# Reading side-chain changes in a minibinder for a DUF732 protein

The target is a DUF732 domain-containing protein from Mycobacterium timonense, and the sequence shown may be just one domain of it.

Target sequence: MCGLTVAVVCAGNAHADQSSDNYVHKYGFLVCAMLDRDPVLTPQRFANIVGYIQRDGSLTEDEATTAVADSSSQWCPEHSLDVQKATSQR

The binder is a 94-residue helical minibinder.

Starting sequence: QNLEFEEVLGALSEETLRKQLEIYLEVIEEHKEEYKEKGGAPSKAFMRKLGKVMLEQFEEFAKKHPELEATEEDFMDFGKAFTKRLEKEIKKLQ

Predicted complex (target, then binder):
Amino acid sequence: MCGLTVAVVCAGNAHADQSSDNYVHKYGFLVCAMLDRDPVLTPQRFANIVGYIQRDGSLTEDEATTAVADSSSQWCPEHSLDVQKATSQR
Amino acid sequence: QNLEFEEVLGALSEETLRKQLEIYLEVIEEHKEEYKEKGGAPSKAFMRKLGKVMLEQFEEFAKKHPELEATEEDFMDFGKAFTKRLEKEIKKLQ
């Protein structure tokens, strides 16, 4: 486990939430499209996106926040800085 | 509250639905060799482009129907339903 999965597990176990990872794999590209709609990611807009993902994916607030962050890093790195800022400001 | 996909589609004209289908098929055709190379799984580049196309379609719809006051949640519901349709069509390639 540690040998093969250390990179994955270090990203994952301590580590990516499995529910969050599943949402990102399936819908991360749509999260990116939402981020594309408006160049400004206000705290209210970020909270609205997180809230939708909570309801849609049956995720906790922390899991949904991780899903937005992981979606940006895995699918749309051009949004990663804005998401990082919004996450730290909440 | 989430708008149901059927509510959004029910407000679309038949012509708009046909345009949506044409764009979807065009994106598949542009990327079909990537599908075959990756064992029939869509690439990240294809999916990223698909999301942009769906956003364009949704924004055109929202402009025609400003009374609906379409939200980002409505876009996500629309995109998920479109993605399910895409999954059906991709299975036909396999």

The target's site is mostly helical. Nonpolar and aromatic residues, including Tyr27, Phe29, Leu30, Ala33, Met34, Tyr52 and Trp75, lie alongside charged ones such as Asp36, Arg37, Arg45, Arg55, Asp56 and Glu78. The binder meets them with its second and third helices.

Every structure and outcome here is computed, and none is measured. Each step makes one or two changes to the best binder so far, called the template, and is compared with it.

## Step 1: Glu73→Asn

Is Glu73→Asn likely to harm binding?

Result: No, it is likely beneficial, and Asn73 enters the template.

In helix 3, Glu73 rests against target Tyr52 and forms a salt bridge with target Arg55. The shorter, neutral Asn keeps only the tyrosine contact, so that bridge appears dispensable. Elsewhere, binder Arg48 gains packing and a backbone hydrogen bond with target Trp75, which may contribute, although binder Lys52 loses its bridge to target Asp36.

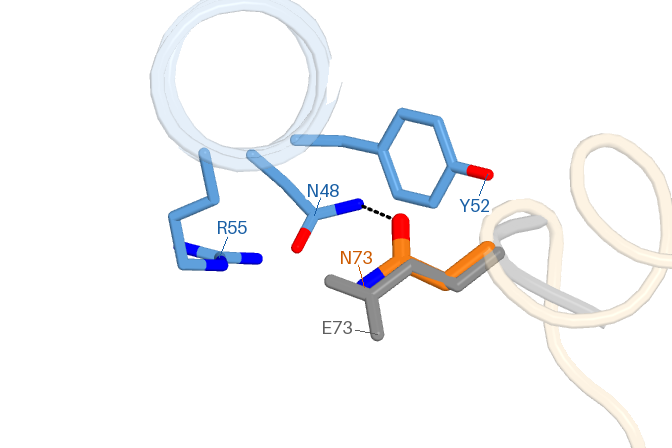
Glu73→Asn near target Asn48, Tyr52 and Arg55, with the old side chain gray, the new one orange and target residues blue. These views use one predicted model apiece and draw its polar contacts as dashes; the text follows the consensus of the predictions, so the two can differ.

## Step 2: Met76→Val

Should we expect a gain, a loss or no change from Met76→Val?

Result: A large predicted loss.

From helix 3, Met76 reaches target Leu30, Met34 and Tyr52, whereas Val reaches only Met34. A short, branched side chain probably cannot fill the space that flexible methionine occupies. Binder Lys44 and Arg48 also lose their hydrogen bonds to the target's backbone.

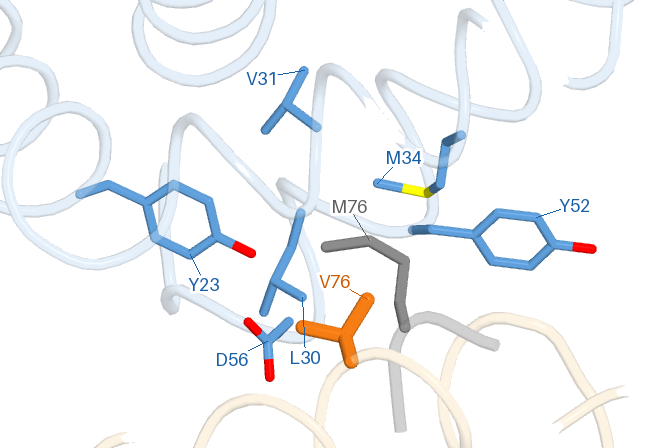
Met76→Val with target Tyr23, Leu30, Val31, Met34, Tyr52 and Asp56.

## Step 3: Arg48→Lys and Leu55→Gln

What do Arg48→Lys and Leu55→Gln do to binding?

Result: Binding is predicted to weaken.

Both sit in helix 2. Arg48 bridges target Asp36 and Glu78 and packs against Cys32 and Trp75. Lys keeps the Glu78 bridge and the hydrogen bond to Trp75's backbone but loses the rest, perhaps because it lacks arginine's broad, flat head. Polar Gln55 still touches target Arg37 but gives up leucine's contact with Ala33. Either change could be responsible.

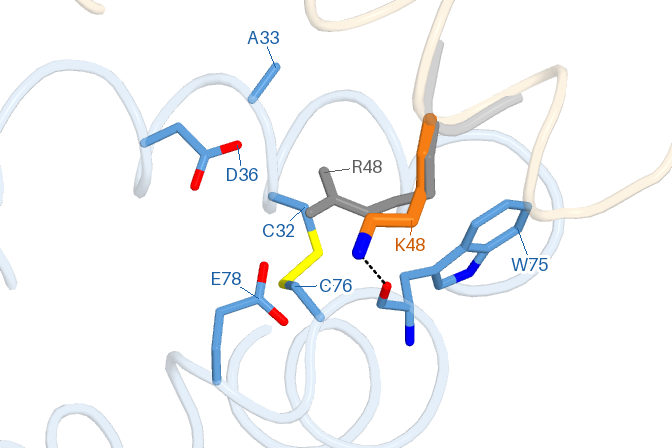
Arg48→Lys with target Cys32, Ala33, Asp36, Trp75, Cys76 and Glu78.

## Step 4: Lys44→Ile and Gly79→Val

Is the variant with Lys44→Ile and Gly79→Val predicted to bind more strongly?

Result: No, it appears to bind far more weakly.

In helix 2, Ile44 retains lysine's packing against target Trp75 but cannot make its hydrogen bond to the backbone of Gln74. In helix 3, Gly79 only grazes target Leu30, while Val presses against it. The binder shifts position, suggesting that the added bulk may not fit, though this pair cannot separate the causes.

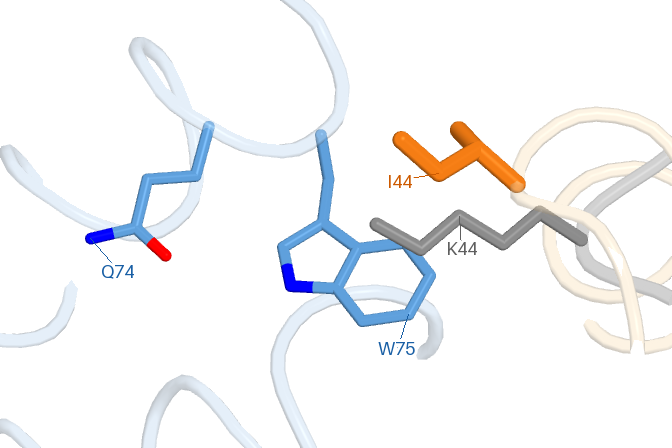
Lys44→Ile with target Gln74 and Trp75.

## Step 5: Gly51→Tyr and Glu72→Pro

Do Gly51→Tyr and Glu72→Pro compromise binding relative to the template?

Result: Yes, the predicted damage is severe.

Gly51, in helix 2, lies close to target Phe29 and Ala33. Glu72, in helix 3, touches target Met34 and pairs with Arg45. The variant has no reliable bound arrangement, so its contacts cannot be read. Tyrosine may crowd a tight gap, while proline removes the charge and could disturb the helix.

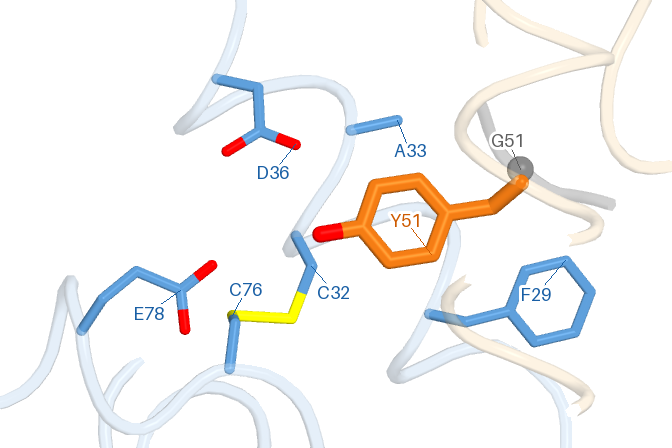
Gly51→Tyr with target Phe29, Cys32, Ala33, Asp36, Cys76 and Glu78.

## Step 6: Leu50→Val and Lys84→Tyr

Are Leu50→Val and Lys84→Tyr likely to be harmful?

Result: No, they are likely neutral, and the template stays as it is.

Shortening Leu50 in helix 2 removes its contact with target Phe29. Lys84 in helix 3 only brushes target Tyr27, and its replacement finds no consistent partner. Binder Thr83 picks up a contact with Tyr27. Both changed positions seem peripheral, unless their effects cancel.

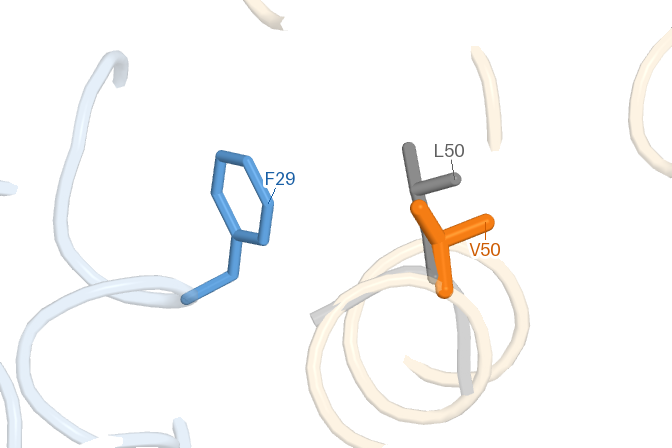
Leu50→Val beside target Phe29.

## Step 7: Ala41→Glu and Leu55→Met

Gain, loss or no change from Ala41→Glu and Leu55→Met?

Result: A predicted gain, and both changes join the template.

Ala41, in a loop, has no regular contact with the target, but the longer Glu reaches target His25 with a hydrogen bond. At position 55, Met stays against target Arg37 and trades Ala33 for Met34. An extra polar link and a flexible nonpolar side chain are both plausible benefits, and neither is tested alone.

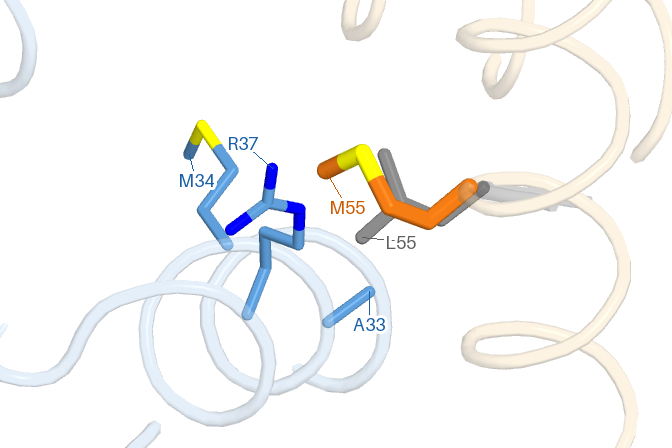
Leu55→Met with target Ala33, Met34 and Arg37.

## Step 8: Glu72→Trp and Lys80→Trp

What consequence do Glu72→Trp and Lys80→Trp have for binding?

Result: Modelled binding becomes much weaker.

Trp72 lies against target Met34, Arg37 and Arg45, but cannot form glutamate's salt bridge with Arg45. Further along helix 3, Lys80 touches target Tyr27, Tyr52 and Asp56 and pairs with that aspartate, while Trp80 keeps only Tyr27. Lost charge pairing or a poor fit of the large rings could explain the drop.

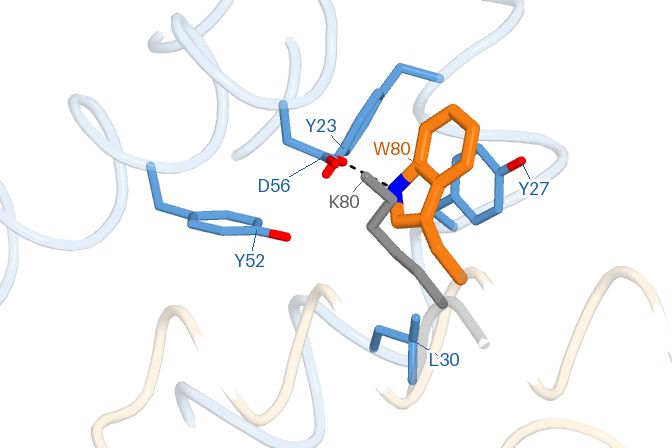
Lys80→Trp with target Tyr23, Tyr27, Leu30, Tyr52 and Asp56.

## Step 9: Glu59→Met

Is the Glu59→Met variant predicted to bind more strongly?

Result: No, it appears comparable, and Glu59 stays.

Glu59, in helix 2, both packs against target Arg37 and forms a salt bridge with it. Met preserves the packing alone, and binder Met55 gains a contact with target Ala33. The charge pair seems to add little that nonpolar contact cannot replace.

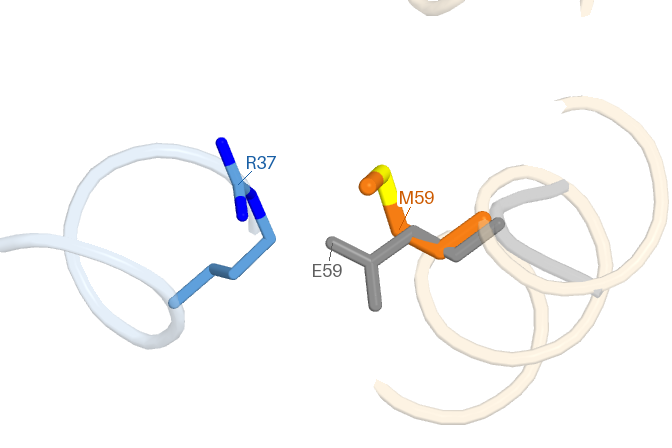
Glu59→Met beside target Arg37.

## Step 10: Gly51→Lys

Does Gly51→Lys compromise binding relative to the template?

Result: Yes, it is predicted to do so heavily.

Where glycine has almost no contact, Lys touches target Cys32 and Ala33 and pairs with Asp36. However, the binder shifts. Its Arg48 loses the bridge to Asp36 and the packing against target Trp75, and its Glu41 lets go of target His25. Together with step 5, this suggests that position 51 has little room for a large side chain.

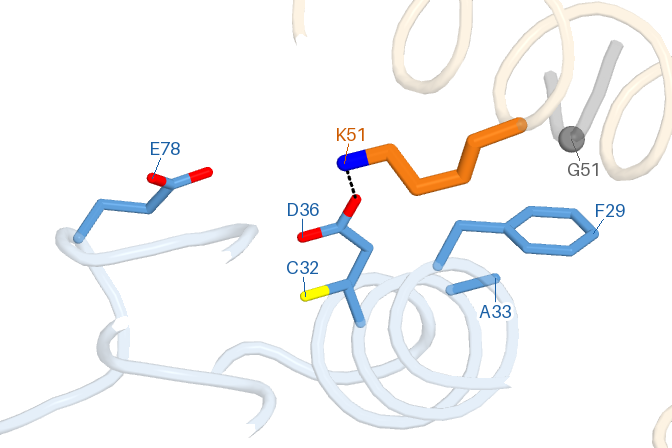
Gly51→Lys with target Phe29, Cys32, Ala33, Asp36 and Glu78, the old binder overlaid on the new pose.

## Step 11: Asp77→Gln

Is Asp77→Gln likely to harm binding?

Result: Yes, it is likely harmful.

Asp77, in helix 3, hydrogen-bonds to target Tyr52 through both its side chain and its backbone. Gln makes no lasting target contact, and neighboring binder Met76 also loses Tyr52. A short carboxylate seems well placed to accept a bond from the tyrosine hydroxyl, in a way the longer amide is not.

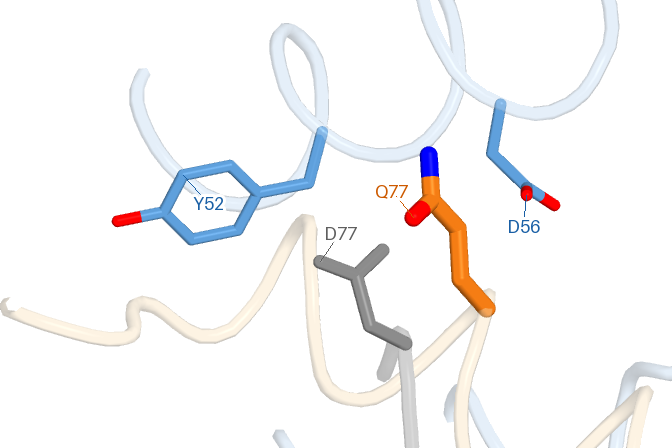
Asp77→Gln with target Tyr52 and Asp56.

## Step 12: Met54→Ser and Asp77→Asn

Do Met54→Ser and Asp77→Asn bring a gain, a loss or no change?

Result: A large loss is predicted.

In helix 2, Ser54 gives up methionine's packing against target Phe29 and hardly reaches Leu30. Asn77 matches aspartate in size, yet loses the Tyr52 hydrogen bonds and only skims target Asp56. Both amides thus miss the tyrosine, hinting that the carboxylate matters, though Ser54 may share the blame here.

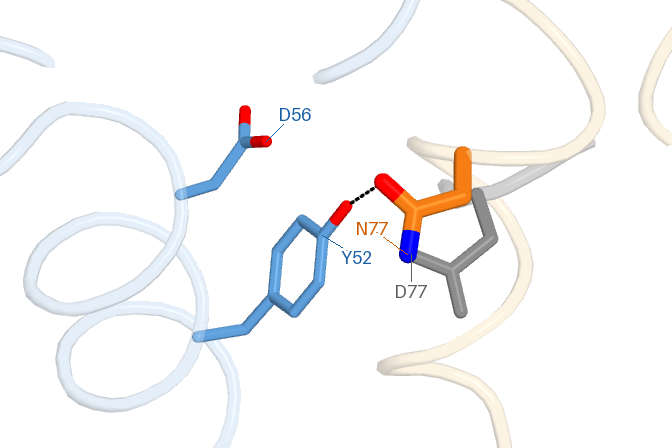
Asp77→Asn with target Tyr52 and Asp56.

## Step 13: Lys52→His and Phe75→Leu

How do Lys52→His and Phe75→Leu affect binding?

Result: Binding is expected to become weaker.

In helix 2, His52 keeps lysine's contact with target Asp36 and adds a hydrogen bond. In helix 3, Phe75 covers target Leu30, Ala33 and Met34, whereas Leu touches Met34 and Arg37. Poorer coverage of that nonpolar patch is a reasonable explanation, but the histidine cannot be ruled out.

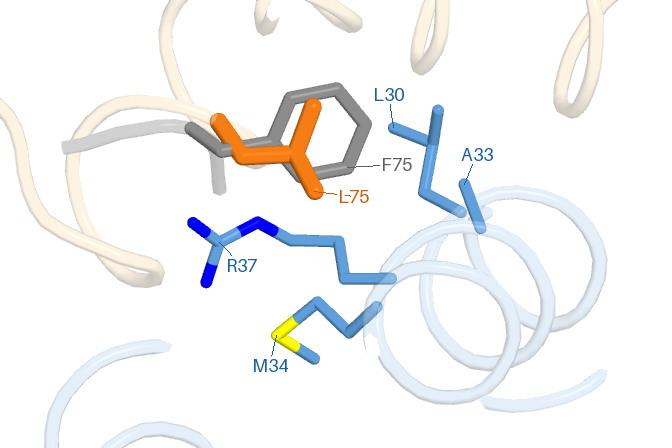
Phe75→Leu with target Leu30, Ala33, Met34 and Arg37.

## Step 14: Tyr24→Ala and Lys80→Val

Is the variant with Tyr24→Ala and Lys80→Val predicted to bind more strongly?

Result: Yes, it appears to, and it becomes the template.

Position 24, in helix 1, has no sustained target contact before or after, so any effect is presumably indirect. Val80 stays against target Tyr27 and Asp56 while giving up the salt bridge and the Tyr52 contact. That bridge is evidently not essential. A compact side chain may suit this spot better than lysine or tryptophan, although the contacts do not clearly explain the gain and Ala24 may contribute.

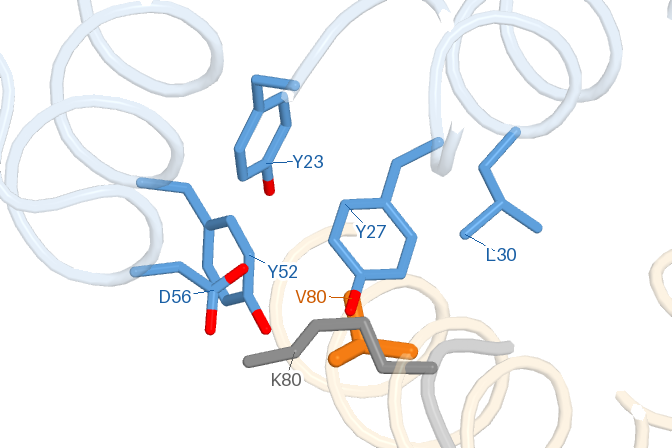
Lys80→Val with target Tyr23, Tyr27, Leu30, Tyr52 and Asp56.

## Step 15: Lys44→Met

Does Lys44→Met compromise binding relative to the template?

Result: No, it matches the template in prediction, and Lys44 is retained.

Like Ile in step 4, Met keeps the packing against target Trp75 and drops the hydrogen bond to Gln74. Losing that bond therefore seems to cost little. The earlier decline more likely comes from Val79 or from isoleucine's branched shape.

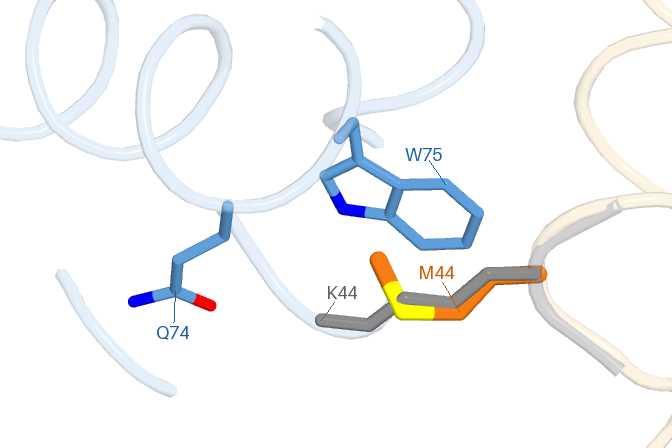
Lys44→Met with target Gln74 and Trp75.

## Step 16: Glu59→Met

Is Glu59→Met likely to be harmful in the current template?

Result: No, it is likely neutral, and it is not adopted.

As in step 9, Met lies against target Arg37 without the salt bridge. The same outcome in two templates supports the idea that this position needs no charge.

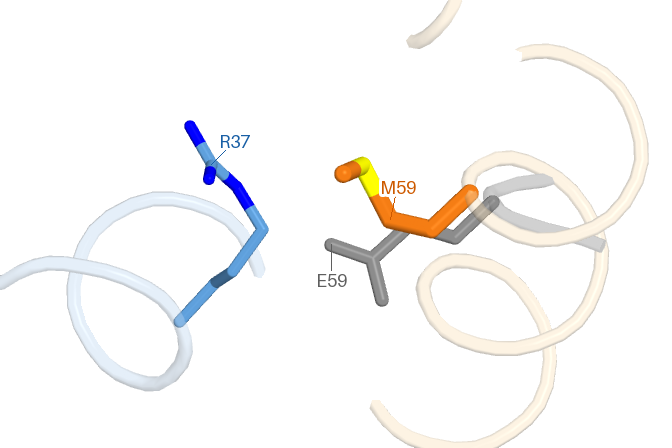
Glu59→Met next to target Arg37.

## Step 17: Glu15→Lys

Gain, loss or no change from Glu15→Lys?

Result: No appreciable change is predicted, so Glu15 remains.

Neither side chain engages the target from this position in helix 1, which probably explains why reversing the charge matters so little. Binder Arg48 loses a contact with target Cys76 at no evident cost.

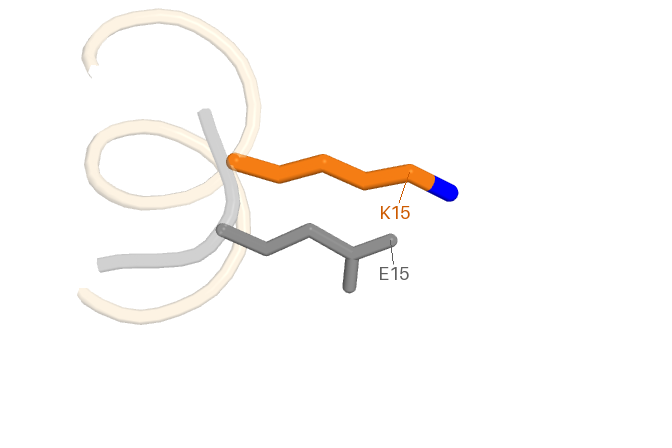
Glu15→Lys, with no target residue near enough to draw.

## The resulting design

The best design comes from step 14 and carries Tyr24→Ala, Ala41→Glu, Leu55→Met, Glu73→Asn and Lys80→Val. Its predicted binding is far better than that of the starting design, and its interface is modelled with confidence.

Final sequence: QNLEFEEVLGALSEETLRKQLEIALEVIEEHKEEYKEKGGEPSKAFMRKLGKVMMEQFEEFAKKHPELEATENDFMDFGVAFTKRLEKEIKKLQ

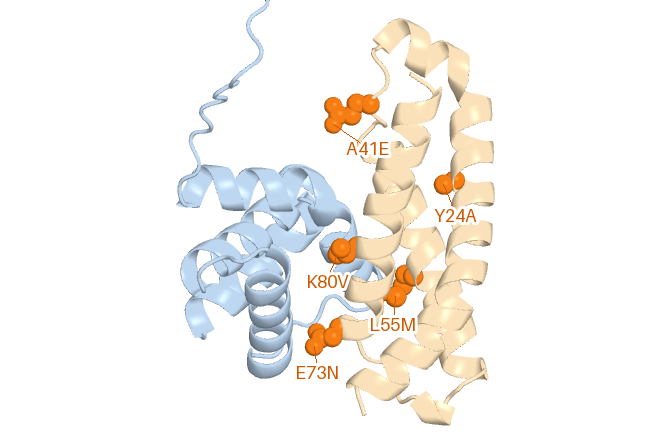
The whole final complex, with the target pale blue, the binder pale orange and side chains that differ from the start as orange spheres.

## What this target wants from a binder

The predictions favor good nonpolar coverage of target Leu30, Ala33 and Met34. The clearest evidence is for a long, flexible Met at binder position 76, while paired changes support an aromatic Phe75 and a nonpolar Met55. Binder Met47 covers target Phe29 and Trp75 but is never varied.

Among polar contacts, the predictions favor binder Asp77 bonded to target Tyr52, with neutral Asn73 nearby. Less directly, they support binder Arg48 spanning target Asp36 and Glu78, Glu72 paired with target Arg45, and Glu41 reaching target His25. Compact Val is the preferred choice tried at position 80, and positions 44 and 59 accept methionine in place of a charge.

They argue against shortening Met76, replacing Asp77 with an amide, or putting a large side chain at Gly51. Bulk at Gly79, and Trp at 72 or 80, are also suspect. A salt bridge alone is a poor guide here: the models tolerate losing several, and disfavor a new one that comes with a displaced binder.